The target is a bacterial HhH-GPD domain-containing protein.

Target sequence: MKTDKQKAIAKAVLERYPESYSEMLGIDLAKNTPAPLFQWLNCALLMSARISASQAQRAAGALFTAGFTTPDKMAKTNWDERVKVLNKNGYARYDESTARYIADTTAKLKEDYGGDLRKLREEAGHDPEAERKLLKEFKGIGDVGADIFLREVQTAWDELYPFVDSRAAKAAENLGLDPAPKALSRLANGPGELARLLTGLVQTDLDNAGNDILKAAA

Starting binder: MSEAEKLLEELRQESFQAHVDNLAAYKEALANGENPFPASGGLTDEQEEVADPIQDAFIAVAVAEGVSEEEAEARFKQAYQQVVDEARAVFQ

Predicted structure:
Amino acid sequence: MKTDKQKAIAKAVLERYPESYSEMLGIDLAKNTPAPLFQWLNCALLMSARISASQAQRAAGALFTAGFTTPDKMAKTNWDERVKVLNKNGYARYDESTARYIADTTAKLKEDYGGDLRKLREEAGHDPEAERKLLKEFKGIGDVGADIFLREVQTAWDELYPFVDSRAAKAAENLGLDPAPKALSRLANGPGELARLLTGLVQTDLDNAGNDILKAAA
Amino acid sequence: MSEAEKLLEELRQESFQAHVDNLAAYKEALANGENPFPASGGLTDEQEEVADPIQDAFIAVAVAEGVSEEEAEARFKQAYQQVVDEARAVFQ
Repeated sequence: MKTDKQKAIAKAVLERYPESYSEMLGIDLAKNTPAPLFQWLNCALLMSARISASQAQRAAGALFTAGFTTPDKMAKTNWDERVKVLNKNGYARYDESTARYIADTTAKLKEDYGGDLRKLREEAGHDPEAERKLLKEFKGIGDVGADIFLREVQTAWDELYPFVDSRAAKAAENLGLDPAPKALSRLANGPGELARLLTGLVQTDLDNAGNDILKAAA
Repeated sequence: MSEAEKLLEELRQESFQAHVDNLAAYKEALANGENPFPASGGLTDEQEEVADPIQDAFIAVAVAEGVSEEEAEARFKQAYQQVVDEARAVFQ
């Protein structure tokens, strides 16, 4: 596929899906500060469950509205309180375990990294594979959660850029794009826009909007 | 009893007592002021995973009987919540 055609497809994706998930939630990852990184880690955890991405986004928003926005604030909550928020937001059946994982993740972050995921980055030596490995040590963060976290945190952690996880690569292929990280990065203006594009590509797949995107790009 | 109803009874038999036991431990920890964070109730990961094949079987049976997958999931989640609610009621 010609580069001009690929750029038109990427533009159509970004026009239909102009924000990454972190941006939709008001999380400013570009600041590279502890609270946004903590909030995004919890979102990645929520999006790892057997729950739709839209339900996970609403649940994350509900946790933040309830004030569970920093490790210290989360540590003041009881399991029952977290369960209630999650149950009301589509986590029926998984609300109990997810509430446990949020607590375990918060406790580990406080114990091992002083509440600051930038210390995880330092321990990993700014190496993407080491960062991914350390993220997967959090309860509830597996392959999917780690990939979701890193996809958007490349906005702040420059060693990641250009990062394209396997799910986003598959979504790119489904639209006829070259899924290679360098090829996709040429369709975006920097790491922030790449995170938006990758998020939009996955949303295109989830919404079955591929034909609409191709039509808009024509 | 329909096959779907038998699967819901299996869910209850596999999870009710575990919920009661784990809630009792959680409530005791809170009452003693021990580890209020990250103390939790509910099933362990291993106990919760027992319900996964039951849920998959229930959904498959309900779909074969003409129920949408979405409605089948909702019915299973409601039955699961009933088991949790019954377990919590032991402490009322």

Every structure and verdict here comes from computation, and no affinity has been measured.

What follows from E48→D and I59→L in the binder's second helix? E48 hydrogen-bonds to target S97 and, through a backbone bond, to R93, while I59 only brushes target R50.

Prediction: The pair is expected to enhance affinity, so this design becomes the reference, the best so far and the base for further replacements. D48 forms a salt bridge with target R93, and L59 stays peripheral. Binder Q55 gains a hydrogen bond to target Y94, while binder L23 leaves target W79. The shorter acid may suit R93, though neither replacement is tested alone.

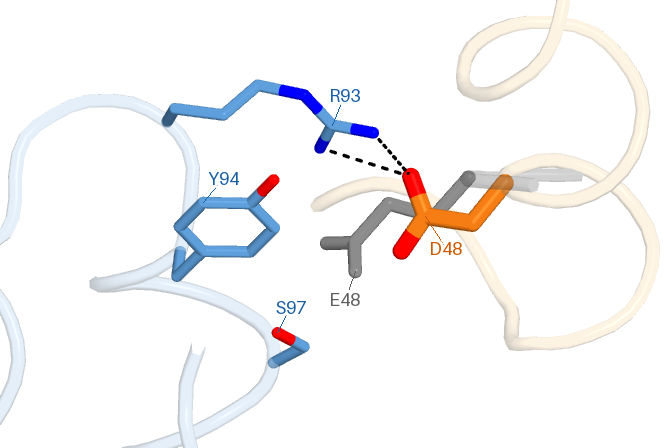
E48→D beside target R93, Y94 and S97, with the old side chain gray, the new one orange and target residues blue. Throughout, dashed lines are the polar contacts of just the one model drawn; the text goes by what most predictions agree on, which may be fewer bonds.

Binder D45, in helix 2, pairs with the charges of target R100 and K139, and both hydrogen-bonds to and rests against Y101. F76, in helix 3, lies against target R93. How do D45→R and F76→L fare?

Prediction: This is a far poorer predicted binder, with no reliable placement on the target. Arginine facing two basic residues probably brings repulsion, although L76 may contribute.

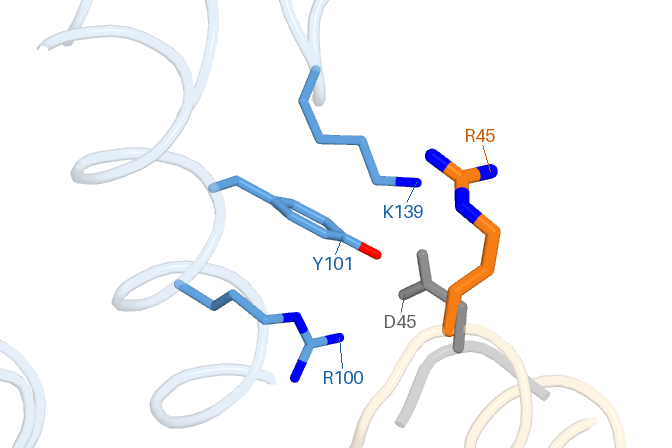
D45→R, overlaid on the reference pose, with target R100, Y101 and K139.

What does A51→V do in helix 2, where alanine grazes target R93?

Prediction: The design is predicted to bind much more weakly. V51 still only grazes R93; binder L23 regains target W79, and binder P36 loses target N78. These small shifts do not explain so large a drop.

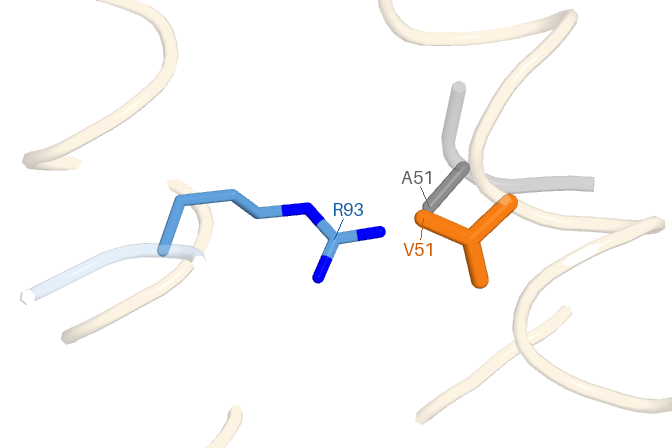
A51→V next to target R93.

In the binder's loop, P36 rests on target N78, while F76 in helix 3 meets target R93. What if P36→A accompanies F76→V?

Prediction: The result is far inferior by the score, and its binding position is uncertain. A looser loop or lost aromatic packing could each be responsible.

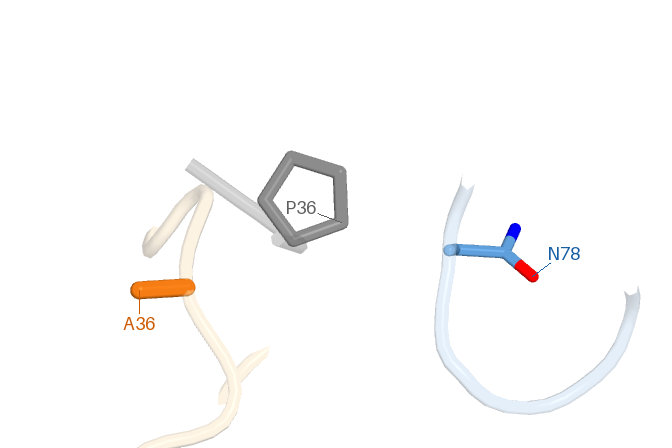
P36→A, overlaid on the reference pose, with target N78.

How about T44→Q with R88→K? Binder loop residue T44 skims target R100, and R88 in helix 3 makes a salt bridge to target E96.

Prediction: Together they are predicted to be strongly deleterious, leaving no dependable model of the complex. Lysine keeps the charge but may lack arginine's reach; the part played by Q44 cannot be separated.

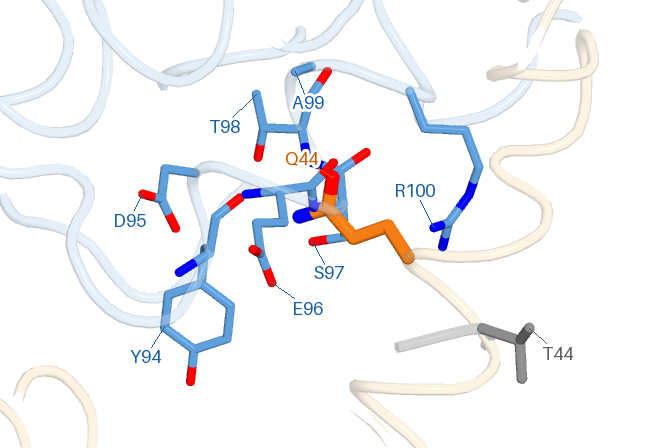
T44→Q, overlaid on the reference pose, with target Y94 through R100.

Does P38→L matter, given that this binder loop proline has no lasting contact with the target in the reference?

Prediction: It is expected to reduce affinity sharply, and the binder cannot be placed with confidence. No direct contact accounts for this; in this sequence, the loop's shape may depend on the proline.

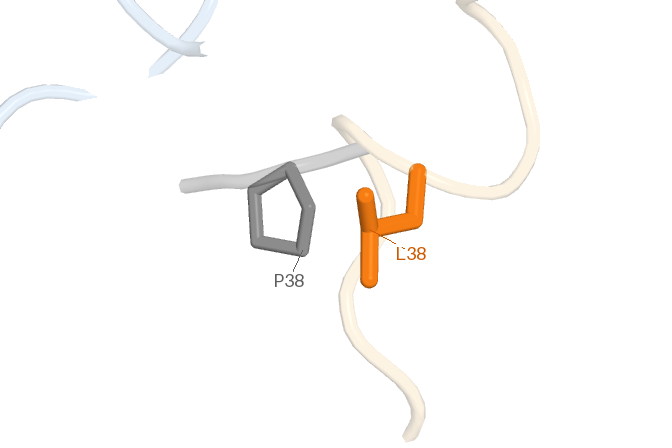
P38→L, overlaid on the reference pose, with no target residue near enough to draw.

Binder loop residue F37 nestles among target M74, A75, R82, A103 and T106, and nearby A39 brushes target W79. What comes of F37→L plus A39→L?

Prediction: Much weaker binding is predicted. L37 keeps only A103, L39 finds no stable partner, and binder D45 stops packing against target Y101. Leucine probably cannot cover the patch as the aromatic ring does, though L39 may share the blame.

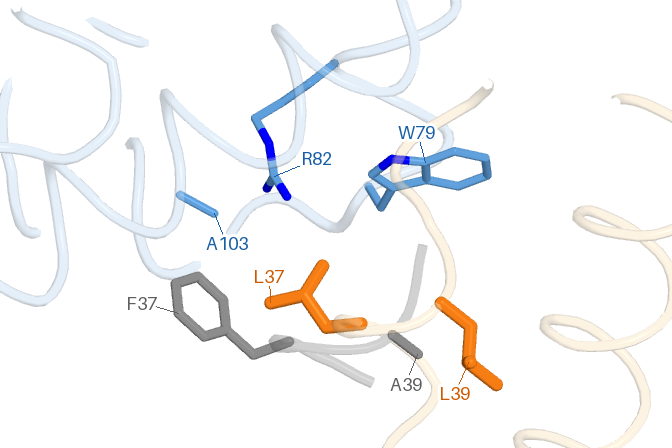
F37→L and A39→L, with the old binder overlaid on the new pose, near target W79, R82 and A103.

Binder A29, in helix 1, makes no consistent contact with the target. What is the effect of A29→G?

Prediction: It yields a much poorer predicted binder. G29 has no regular partner either, but binder P36 loses target N78 and binder F37 loses target M74 and T106, despite new packing by binder L23 and T44. Glycine may loosen the helix and so disturb the following loop.

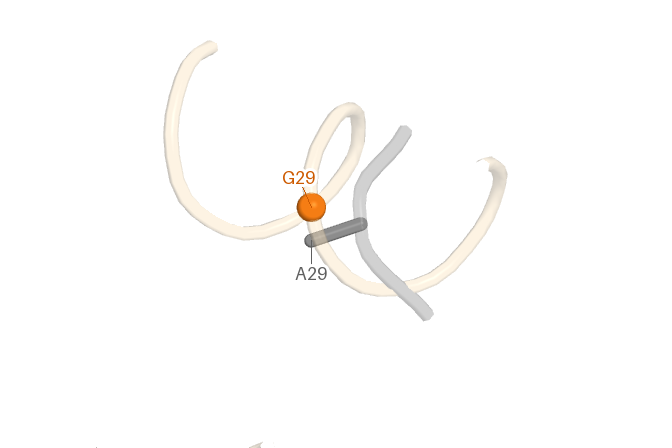
A29→G, with no target residue near enough to draw.

Also in helix 1, Y26 lies against target W79 and D80 and hydrogen-bonds to the latter. How does Y26→H compare?

Prediction: By the score, it is greatly inferior. H26 hardly reaches W79 and the binder shifts, making new contacts while its F37 slips off target M74 and A75. Tyrosine's length and hydroxyl seem to help set the orientation.

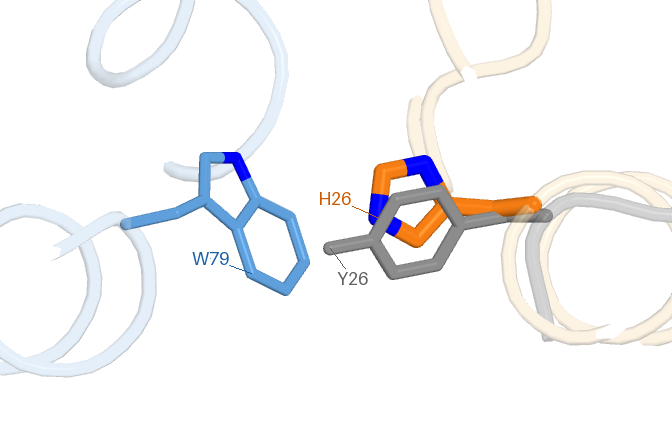
Y26→H, with the old binder overlaid on the new pose, beside target W79.

What happens with G42→P and R88→Y? The binder's loop glycine lightly touches target W79 and E96, and its arginine forms the salt bridge with E96.

Prediction: The combination is expected to reduce affinity greatly. P42 makes no sustained contact, while Y88 leans on target V83 and hydrogen-bonds to E96. The binder moves, again pulling F37 from target M74 and A75. Either a constrained loop or the lost charge could be the cause.

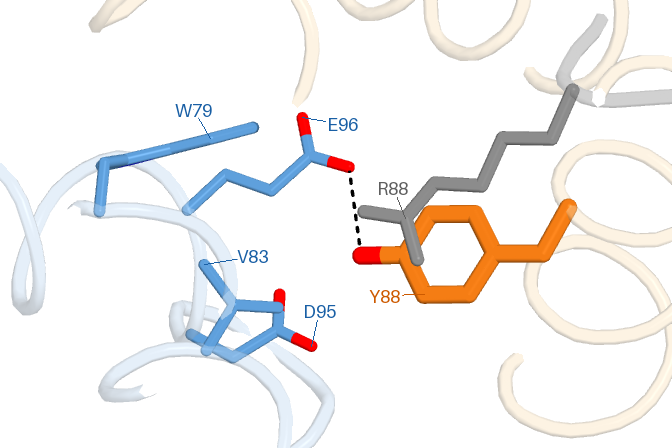
R88→Y among target W79, V83, D95 and E96.

Where does A39→V lead, at the binder loop position that brushes target W79?

Prediction: This design is predicted to bind more tightly and becomes the reference. V39 still touches W79 only lightly, so the contacts offer no explanation. Perhaps a side chain that branches close to the backbone steadies the loop.

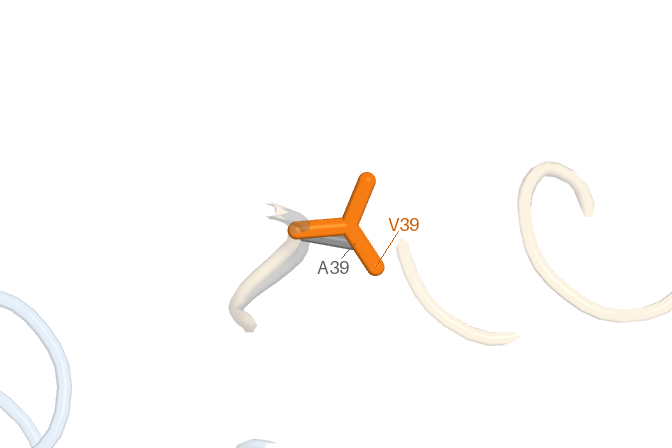
A39→V, with no target residue near enough to draw.

Binder R88 now lies against target W79 and forms salt bridges with D80 and E96. What does R88→Y do alone?

Prediction: The replacement is predicted to be highly deleterious, and no trustworthy pose emerges. Losing this arginine is therefore costly even without P42, probably because neutral tyrosine cannot match its pairing with the two acids.

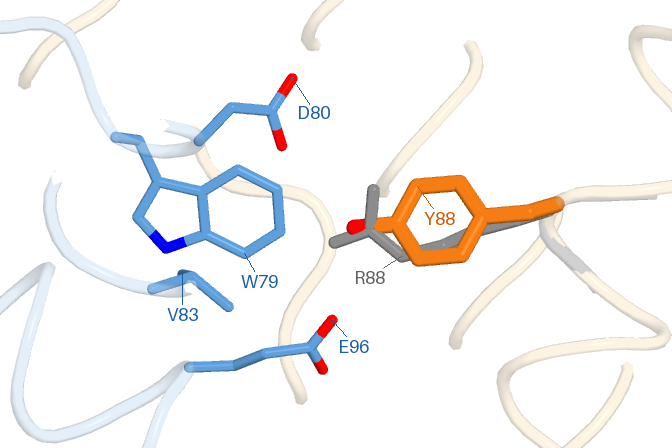
R88→Y, overlaid on the reference pose, with target W79, D80, V83 and E96.

In helix 2, binder D48 and D52 both form salt bridges with target R93. How are D48→W and D52→W received?

Prediction: The design is far inferior by the score. W48 merely skims target R93 and S97, and W52 rests on target Y94. Binder Q55 loses its hydrogen bond to Y94, and binder R88 its packing on target W79. Aromatic bulk appears a poor substitute for charge pairing here.

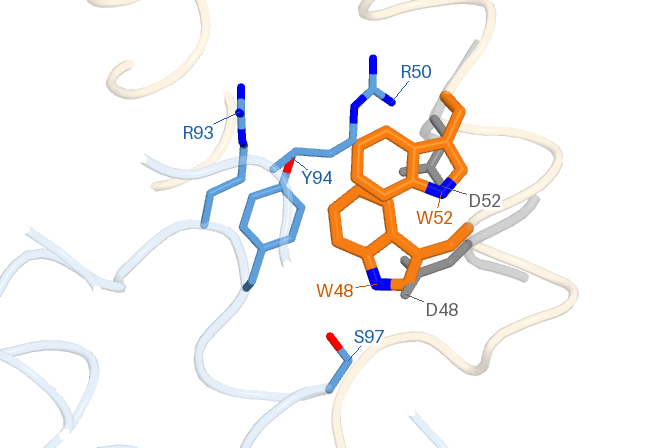
D48→W and D52→W with target R50, R93, Y94 and S97.

What if A51→V returns alongside L59→I? These helix 2 residues make only glancing contact with target R93 and R50, respectively.

Prediction: The pair is predicted to be roughly neutral, and the reference stays. Both contacts remain faint, while binder K77 gains packing against target R93. Valine's earlier penalty thus seems to depend on context, with either I59 or V39 possibly offsetting it.

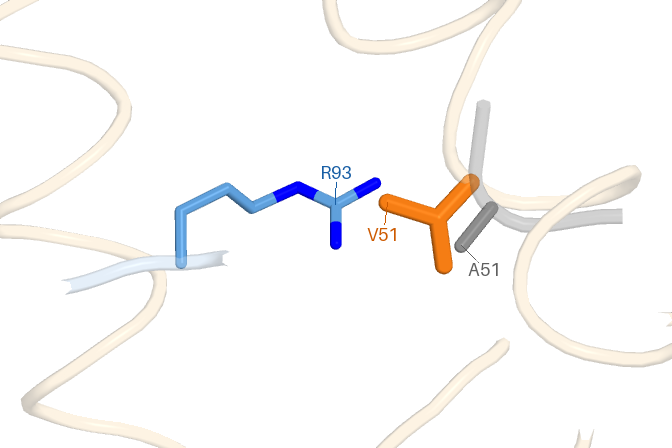
A51→V beside target R93.

Neither P38 in the binder's loop nor P53 in helix 2 holds a stable contact with the target. What do P38→L and P53→K produce together?

Prediction: They give a better predicted binder, which becomes the reference. L38 just reaches target A103 and A107, K53 has no regular partner, and binder D52 gains a hydrogen bond to target Y94. Removing P53 may regularize the helix. Since P38→L alone scores poorly in the earlier reference, its effect may depend on K53 or V39.

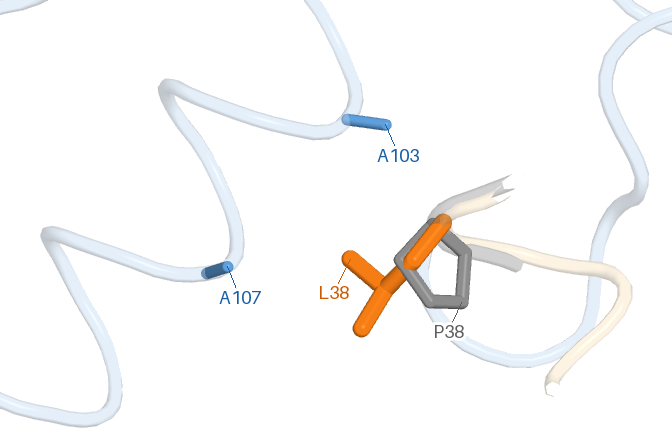
P38→L near target A103 and A107.

Binder G42, in the loop, grazes target W79 and E96, and F76 in helix 3 now only brushes target R93. What results from G42→Q with F76→E?

Prediction: The design is predicted to bind far more weakly, with no convincing docked position. The loop may need glycine's flexibility, or a charge in place of phenylalanine may unsettle the binder's fold.

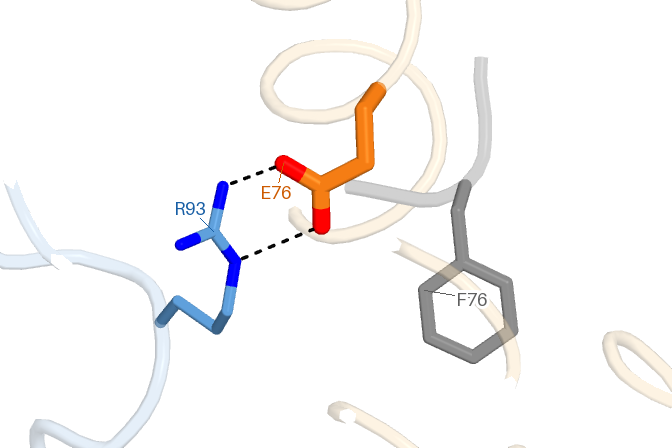
F76→E with target R93.

The best design overall carries P38→L, A39→V, E48→D, P53→K and I59→L. It is far superior to the start by the score, and its interface is modelled with confidence.

Final binder: MSEAEKLLEELRQESFQAHVDNLAAYKEALANGENPFLVSGGLTDEQDEVADKIQDAFLAVAVAEGVSEEEAEARFKQAYQQVVDEARAVFQ

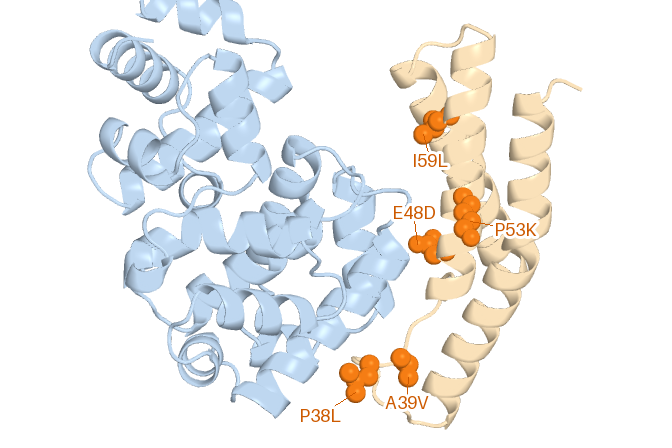
The whole final complex, with the target pale blue, the binder pale orange and side chains that differ from the start as orange spheres.

The predictions favor a binder that combines aromatic anchors with matched charges. F37 covers the target patch around M74, A75 and A103, while Y26 lies on target W79 and D80. Acids face the target's basic residues: binder D45 meets R100 and K139, D48 and D52 meet R93, and D56 meets R50. Arginine at binder position 88 suits target D80 and E96, and the polar binder residues D52 and Q55 hydrogen-bond to target Y94.

At the margins, the predictions prefer valine to alanine at position 39, and accept L38 in the company of V39 and K53. They argue against shrinking the aromatic anchors, removing or reversing the paired charges, and placing glycine at position 29. Replacing G42 or F76 also looks risky, although that evidence comes only from paired replacements.